Side-chain changes in a nanobody against a Nitrospinota glutaredoxin family protein

A leucine on a strand of the target, a glutaredoxin family protein from Nitrospinota, offers the starting nanobody both a backbone to hydrogen bond with and a nonpolar side chain to lean on. Every outcome below is a prediction drawn from a computed structure of the complex, and nothing has been measured.

Target: MPITLEILTKKDCCLCDDAKIIIDRVLQDYDARLIITDIESDNDLFEQYKEKIPVLKINEAEHFVFKVHEITLRKKLDKILRQEK

Starting nanobody: EVQLVESGGGLVQPGGSLRLSCAASGRTSNVARLGWYRQAPGKGRELVAGINVRRDSIGYADSVKGRFTISRDNAKNTLYLQMNSLRPEDTAVYYCAFILEERRGFPLIVDYYWGQGTLVTVSS

Predicted complex (target, then binder):
């Protein structure tokens, strides 16, 4: 089952752009997909996340808020892949 | 489907110059980000220079600022990296990447395309 990363973002978000750069670099080495959710497309998402972006979820669980750390992300993905053996 | 072919790598002495090209074939209308990455032996792949299409902005790694210039020819669907004042620490395999954000429903789906890489060796 492929790993799904979901980043919760909004327009004009520098921290979101920074996070995407890191994710782009990491995903070259993993069989995983990235999806992007614009919190401004849903009022409930906006109220829930407007002061908490970016959020990176891995397989529907929140793992990072505000900043994505490359080494930690790789460790989390490696752990998931080991457990799926 | 997008295919990327890098060219322009080679052996060059310190202080020299090279120009890398990345020709893209296929549909690239939804490109959101594109750039050049490099990977030295035993190290992770790092972003060297990138274009964010949506923000119309260009960024460089601190180690290459003032020496490298990224550019794009939309008509030829080609991404370039001009590398001047090359140093031995610039030795790496260089990869181009086109990153598309496609609306196929909700949420947006990100598609990553990578070239096969072109080797740059900077040595006396």
């Amino acid at each position: 089952m492929p790993i799904t990363l979901e980043i919760l973002t909004k327009k004009d978000c520098c921290l979101c752009d920074d996070a995407k750069i890191i994710i782009d670099r990491v995903l070259q080495d993993y069989d995983a997909r990235l999806i992007i959710t614009d919190i401004e497309s849903d009022n409930d998402l906006f109220e829930q996340y407007k002061e908490k972006i970016p959020v990176l979820k891995i397989n529907e669980a929140e793992h990072f808020v505000f900043k994505v750390h490359e080494i930690t992300l790789r460790k989390k993905l490696d752990k998931i892949l080991r457990q799926e053996k | 489907e997008v295919q990327l072919v890098e060219s322009g790598g080679g052996l060059v002495q310190p202080g020299g110059s090279l120009r890398l090209s990345c020709a893209a074939s296929g549909r690239t209308s939804n490109v959101a980000r594109l750039g050049w990455y490099r990977q030295a032996p035993g190290k992770g792949r790092e972003l060297v220079a990138g274009i964010n299409v949506r923000r119309d902005s260009i960024g460089y790694a601190d180690s290459v600022k003032g020496r490298f210039t990224i550019s794009r020819d939309n008509a030829k669907n080609t991404l370039y990296l001009q590398m001047n004042s090359l140093r031995p620490e610039d030795t790496a395999v260089y990869y181009c990447a086109f990153i598309l954000e496609e609306r196929r429903g909700f949420p947006l789906i990100v598609d990553y395309y990578w070239g096969q890489g072109t080797l740059v060796t900077v040595s006396s």

Positions are numbered sequentially along each chain, without an antibody numbering scheme. The leucine is the target's L34. The nanobody's CDR3 loop runs alongside it, with binder V110 and L108 making backbone hydrogen bonds to target L34 and I36. Binder R33, R55 and E101 form salt bridges with target D24, D17 and K20, respectively, while framework residues Y37, R45 and W114 rest on target R25 and Q28. Each mutant is made from the best design so far, called the parent, and compared with it.

Mutant 1. The change is R to K at position 33, in CDR1. The binder's arginine forms a salt bridge with target D24 and lies against the similarly charged target K20. The swap is predicted to be neutral, and the parent stays. The lysine finds no lasting partner, while binder F106 picks up target S41 and binder V110 and Y112 lose some packing. The salt bridge appears dispensable, perhaps because repulsion from K20 offsets it.

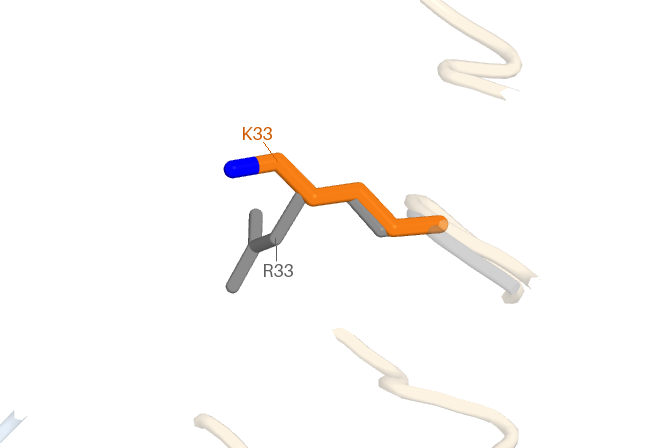
R to K at binder position 33, with the parent laid onto the new pose, the old side chain gray and the new one orange; target residues, blue in these close-ups, are too distant to appear here. The close-ups each come from a single predicted structure, whose polar contacts are dashed; some don't hold up in repeat predictions, and the text doesn't count them.

Mutant 2. This mutant combines R to Q at position 33 with N to V at position 52, in CDR2. The arginine contacts target K20 and D24, whereas the asparagine only grazes target D17. The pair is expected to hurt and is dropped. No reliable binding arrangement emerges, so there are no new contacts to read, and neither change can be singled out.

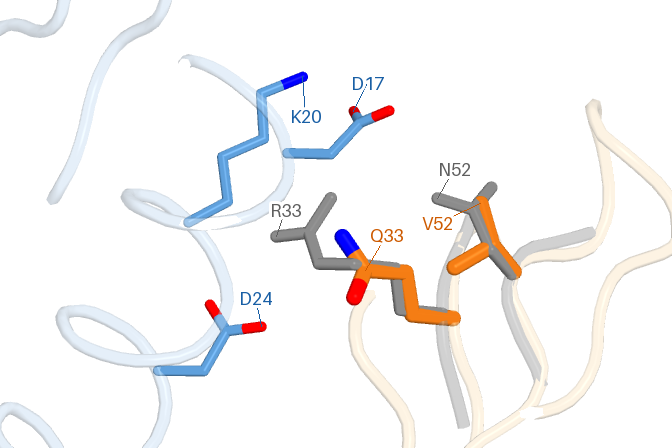
R to Q at 33 and N to V at 52, placed on the parent's pose near target D17, K20 and D24.

Mutant 3. N to R at position 52 comes with Y to F at position 112, in CDR3. The asparagine sits at the fringe of target D17; the tyrosine hydrogen bonds to target D24 and packs against D24 and L27. The mutant underperforms in silico and is set aside. Its placement on the target is uncertain, leaving open whether the bulky arginine, the missing hydroxyl or their combination is responsible.

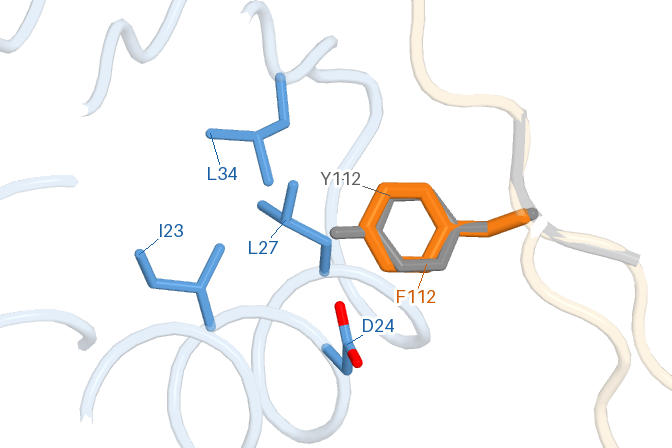
Y to F at 112, overlaid on the parent's pose beside target I23, D24, L27 and L34.

Mutant 4. The changes are N to Y at position 52 and E to M at position 101, in CDR3. The asparagine hardly reaches target D17, while the glutamate pairs with target K20 and rests on I36. Together they are computed to be unfavorable, so the parent is retained. The complex is too uncertain to interpret, though methionine cannot balance the charge of K20, which may be part of the cost.

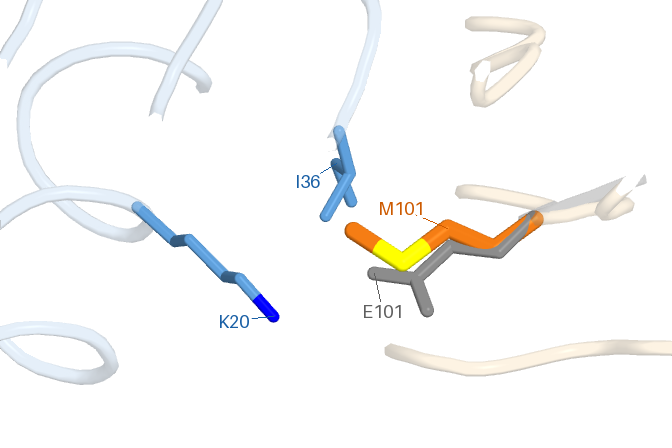
E to M at 101, placed on the parent's pose with target K20 and I36.

Mutant 5. Both changes fall in CDR3: I to P at position 99 and Y to F at position 112. Both original residues lie against target D24, and the tyrosine also hydrogen bonds to it and touches L27. The modelled interaction gets weaker, and neither change is kept. No dependable pose is found. Proline restricts the backbone and lacks an amide hydrogen, so it could distort the base of the loop, but it is not tested alone.

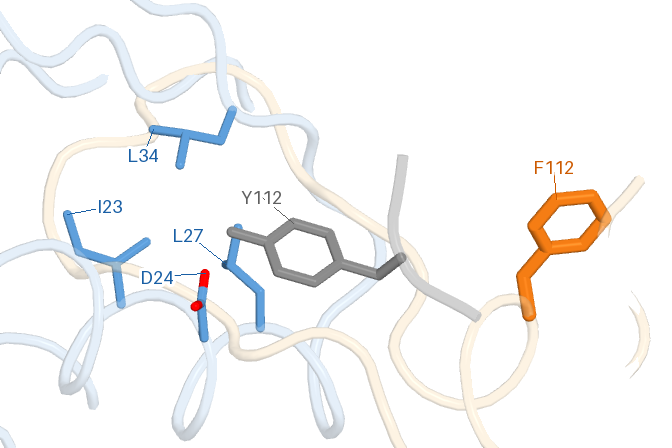
Y to F at 112, set on the parent's pose among target I23, D24, L27 and L34.

Mutant 6. A single change, N to K at position 52, replaces the residue that skims target D17. The mutant performs about as well as the parent in silico and is not adopted. The lysine holds no persistent contact. Elsewhere, binder Y37 gains a hydrogen bond to target Q28, Y112 trades packing on target D24 for Q28 and A32, and V110 loses its packing on target L34. A positive charge at 52 seems tolerable but unused.

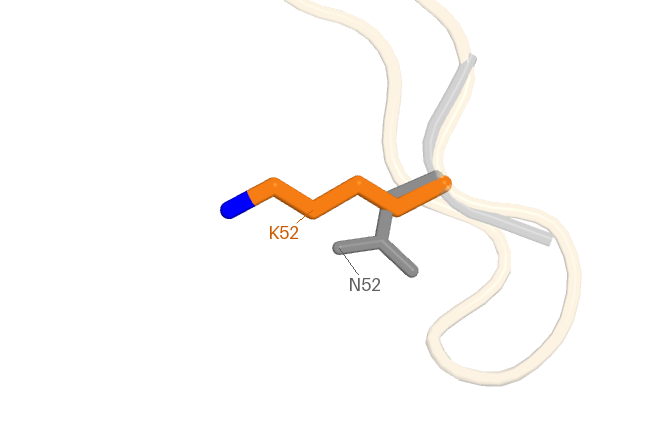
N to K at 52, with the parent laid onto the new pose and no target residue in range.

Mutant 7. R to W at position 33 is paired with E to V at position 101. The old residues form salt bridges with target D24 and K20, respectively, and the glutamate also touches I36. The combination is predicted to be deleterious and is discarded. The nanobody has no well-defined pose. Two nonpolar side chains may be a poor match for this charged stretch of the target.

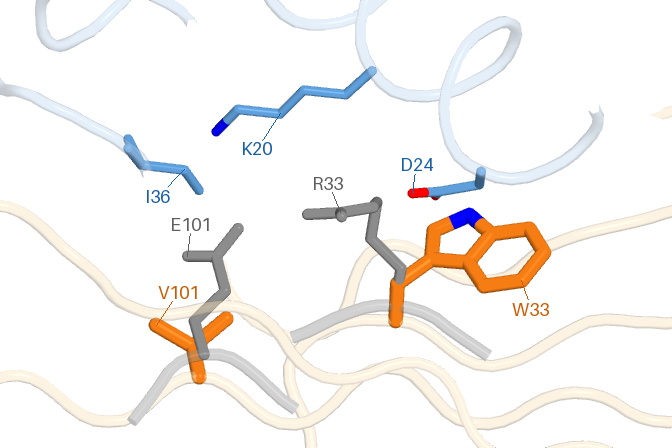
R to W at 33 and E to V at 101 on the parent's pose, with target K20, D24 and I36.

Mutant 8. The same positions change again: R to H at position 33 and E to M at position 101. The arginine meets target D24 and K20, and the glutamate meets K20 and I36. These changes are expected to hurt, and the parent stands. The docking is again unresolved. Every mutant lacking E101 has fallen behind, suggesting that its salt bridge is useful, although each carries a second change.

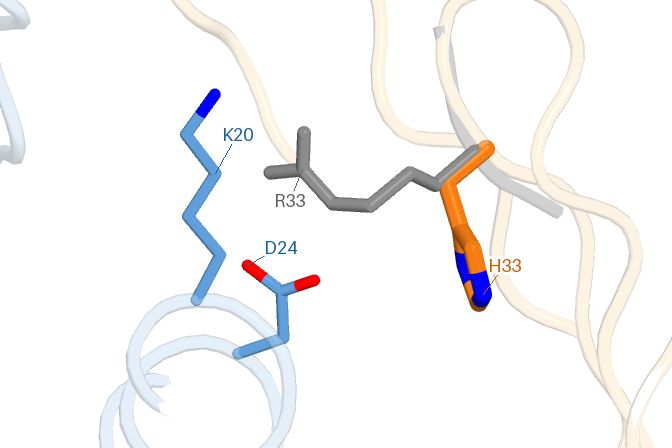
R to H at 33, overlaid on the parent's pose near target K20 and D24.

Mutant 9. In CDR3, V to T at position 110 accompanies Y to N at position 112. The valine bonds to the backbone of target L34 and packs against L34 and I36; the tyrosine contacts target D24 and L27. The result is computed to be unfavorable and is not carried forward. Without a trustworthy pose the cause is unclear, but both replacements are more polar and would probably cover the target's leucines less well.

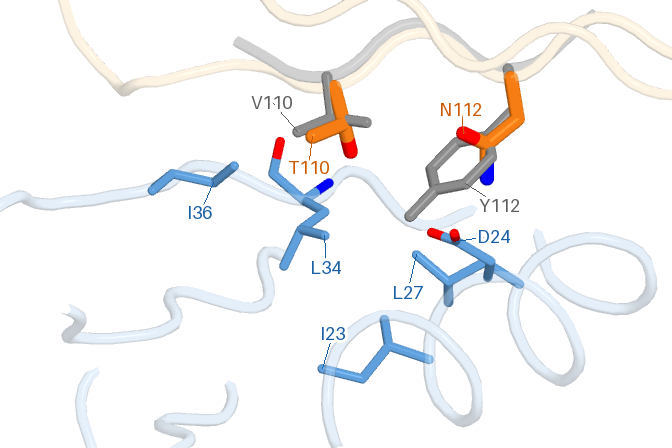
V to T at 110 and Y to N at 112 on the parent's pose, facing target D24, L27, L34 and I36.

Mutant 10. This one has R to Y at position 55, in CDR2, and I to T at position 109, in CDR3. The arginine forms a salt bridge with target D17, and the isoleucine brushes the target's R33, L34 and I35. It underperforms the parent in silico and is dropped. No convincing arrangement is obtained. Losing the charge pair or making the loop more polar could each contribute.

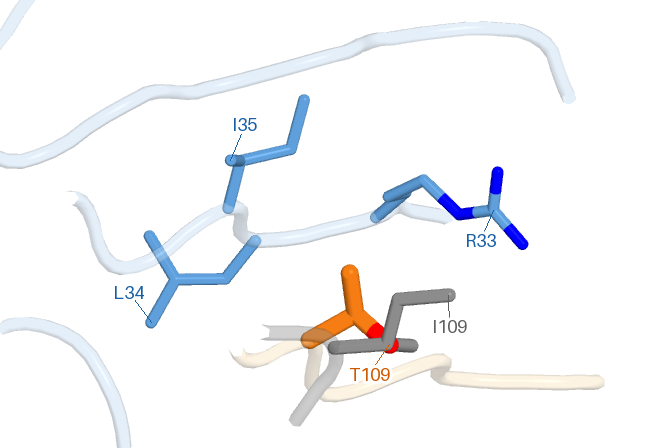
I to T at 109, beside the target's R33, L34 and I35.

Mutant 11. R to L at position 33 joins R to F at position 55. These binder arginines pair with target D24 and D17, respectively. The modelled interaction gets weaker, so both arginines stay. The pose is indeterminate, but removing two positive charges that face aspartates plausibly costs electrostatic attraction.

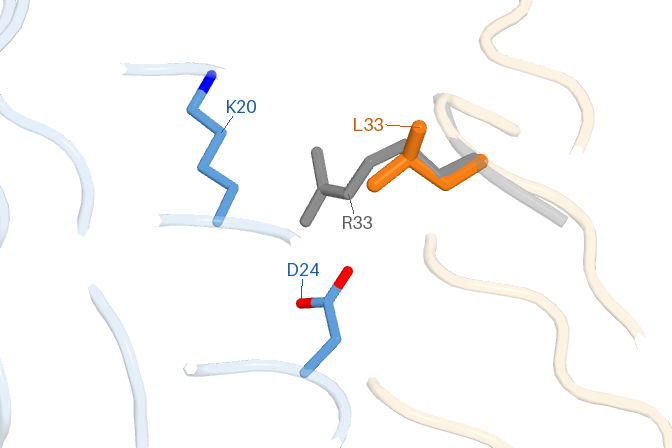
R to L at 33, placed on the parent's pose by target K20 and D24.

Mutant 12. The changes are P to A at position 107 and V to I at position 110, both in CDR3. The proline rests on target I35 and T37, and the valine on L34 and I36, with a backbone hydrogen bond to L34. The mutant outperforms the parent in silico by a large margin and becomes the new parent.

The alanine only skims target I35, I36 and T37. The isoleucine retains the bond and packing with L34 but no longer packs on I36. Binder Y37 gains a hydrogen bond to target Q28 and F106 meets target S41, while Y112 stops packing on target D24 and R104 nears the like charge of the target's R33. These contacts do not readily explain so large a gain. Removing proline may let the loop settle along the strand, or isoleucine may fit better; the two effects cannot be separated.

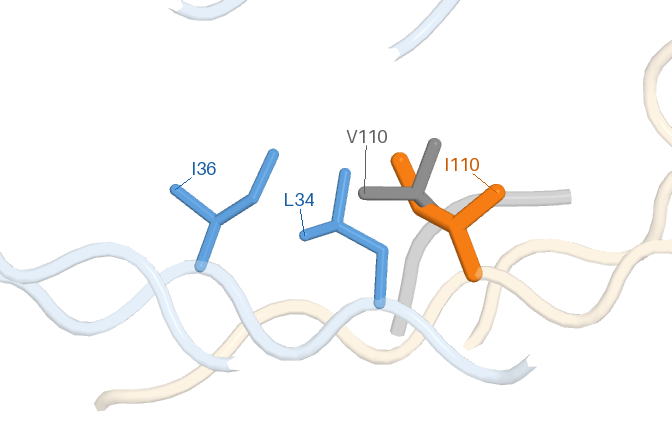
V to I at 110, next to target L34 and I36.

Mutant 13. R to L at position 54, in CDR2, is combined with A to R at position 107. In this parent, R54 has no stable target contact and A107 lightly touches target I35, I36 and T37. The pair is predicted to be beneficial, and both changes are carried forward. L54 remains uninvolved, while R107 forms a salt bridge with target E6, packs against I35 and T37, and hydrogen bonds to T37. Arginine's long stem and charged tip suit this mixed surface, making it the likelier contributor, though it is not tested separately.

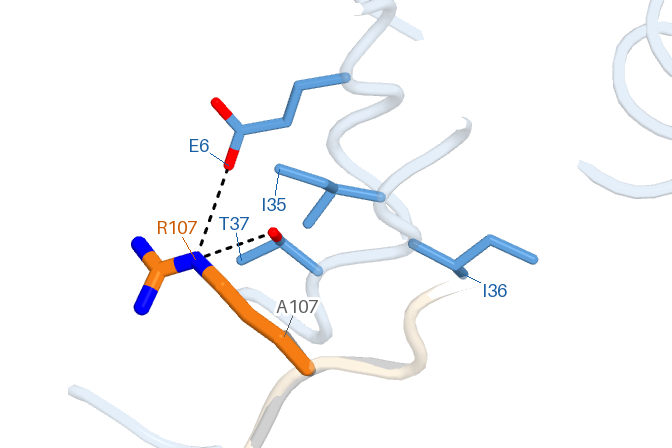
A to R at 107, with target E6, I35, I36 and T37.

Mutant 14. V to T at position 31 alters a CDR1 residue with no regular partner on the target. It is expected to make little difference, and the parent is unchanged. Threonine also stays out of contact, which probably explains the indifference. Binder F106 gains packing on target L45 without evident benefit.

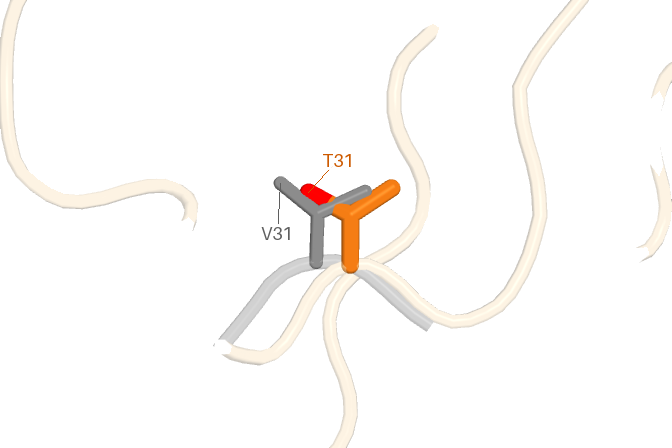
V to T at 31, with no target residue near enough to draw.

Mutant 15. I to L at position 110 comes with Y to G at position 113, in CDR3. The isoleucine packs on target L34 and bonds to its backbone, and the tyrosine lies against target M1. The pair is computed to be unfavorable and is rejected. Leucine preserves both interactions with L34, and binder F106 again reaches target L45, but glycine leaves M1 and merely grazes target D31. Lost aromatic packing and a looser backbone are plausible causes, although the leucine may share the blame.

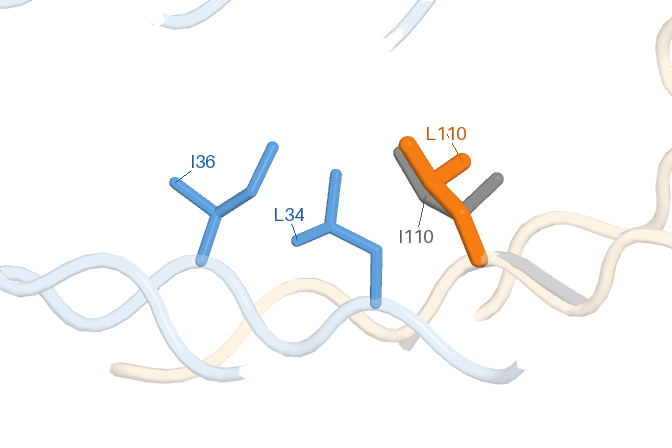
I to L at 110, alongside target L34 and I36.

Mutant 16. The change is V to L at position 53, a CDR2 residue that makes no sustained contact with the target. Its predicted effect is neutral, so valine stays. The leucine likewise finds no partner, and binder F106 once more touches target L45. Extra nonpolar bulk seems to offer little with nothing to pack against.

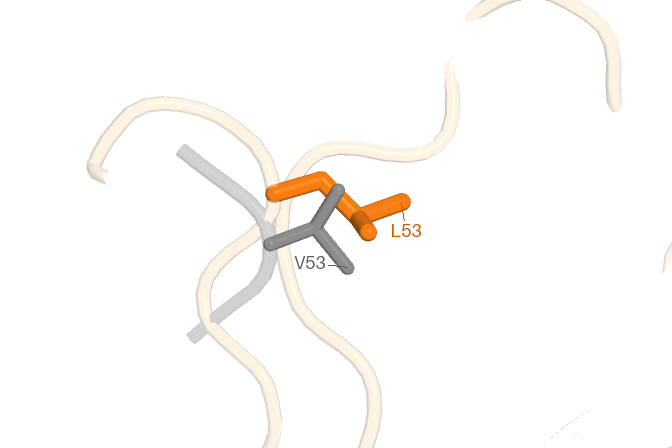
V to L at 53, with no target residue close enough to show.

Mutant 17. Y to F at position 112 is now made alone. In this parent, the tyrosine hydrogen bonds to target D24, packs on L27 and Q28, and makes a backbone hydrogen bond with A32. The change is expected to help, and the mutant becomes the parent.

Phenylalanine keeps the backbone bond and lies against target L27 and L34. Binder W114 moves its hydrogen bond from the backbone of target Q28 to that of L27, and F106 packs on target L45. Binder R33 loses its salt bridge to target D24, and Y37 its bond to Q28. Without the hydroxyl, the ring probably nestles better between the two leucines. The same change appears in mutants 3 and 5, so their predicted losses may reflect the accompanying changes or the earlier form of CDR3.

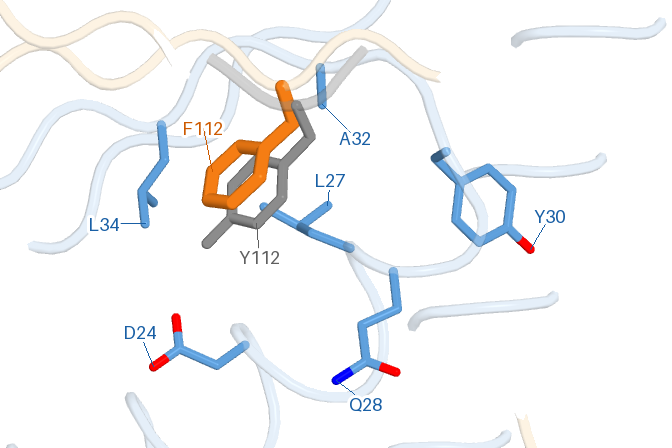
Y to F at 112, surrounded by target D24, L27, Q28, Y30, A32 and L34.

Mutant 18. I to V at position 109 shortens a CDR3 side chain that rests on the target's R33. The modelled interaction stays about the same, and isoleucine is retained. Valine makes the same contact, suggesting that the extra carbon adds little.

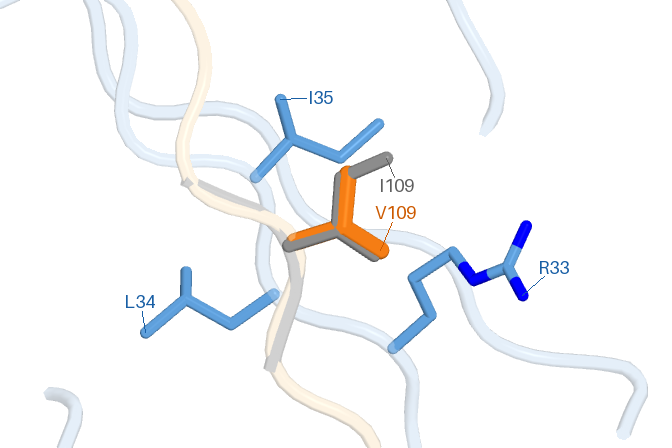
I to V at 109, beside the target's R33, L34 and I35.

The best design overall is mutant 17, which outperforms the starting nanobody in silico by a wide margin and has a confidently modelled interface. It carries R to L at position 54, P to R at position 107, V to I at position 110 and Y to F at position 112.

Final nanobody: EVQLVESGGGLVQPGGSLRLSCAASGRTSNVARLGWYRQAPGKGRELVAGINVLRDSIGYADSVKGRFTISRDNAKNTLYLQMNSLRPEDTAVYYCAFILEERRGFRLIIDFYWGQGTLVTVSS

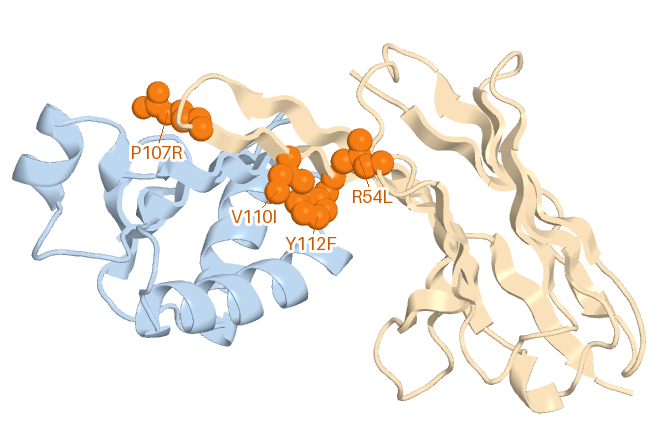
The whole final complex, with the target pale blue, the binder pale orange and the side chains that differ from the start as orange spheres.

For this target, the predictions favor a CDR3 that runs along its strand, with backbone hydrogen bonds from binder positions 106, 108, 110 and 112 to target D38, I36, L34 and A32. They favor nonpolar side chains along this stretch: phenylalanine at 112 against L27 and L34, and isoleucine at 110 on L34. Binder L108 covers target I36 and F106 lies across T37, S41, D42 and L45, though neither is varied. Isoleucine or valine serves at 109, and tyrosine at 113 covers target M1.

Charges fit where they find a partner. The favored design has a long, positive side chain at 107 reaching target E6, an aspartate at 111 paired with the target's R33, and framework R45 paired with target D29, while W114 holds the region around target L27, Q28 and D31.

The predictions argue against making 110 and 112 polar together, and against the combinations that put proline at 99 or glycine at 113, or remove the charge at binder 33, 55 or 101. These cautions all come from paired changes, and those about charge come from the starting design. The single changes at the non-contacting positions 31 and 53, and lysine at 52, bring no predicted gain.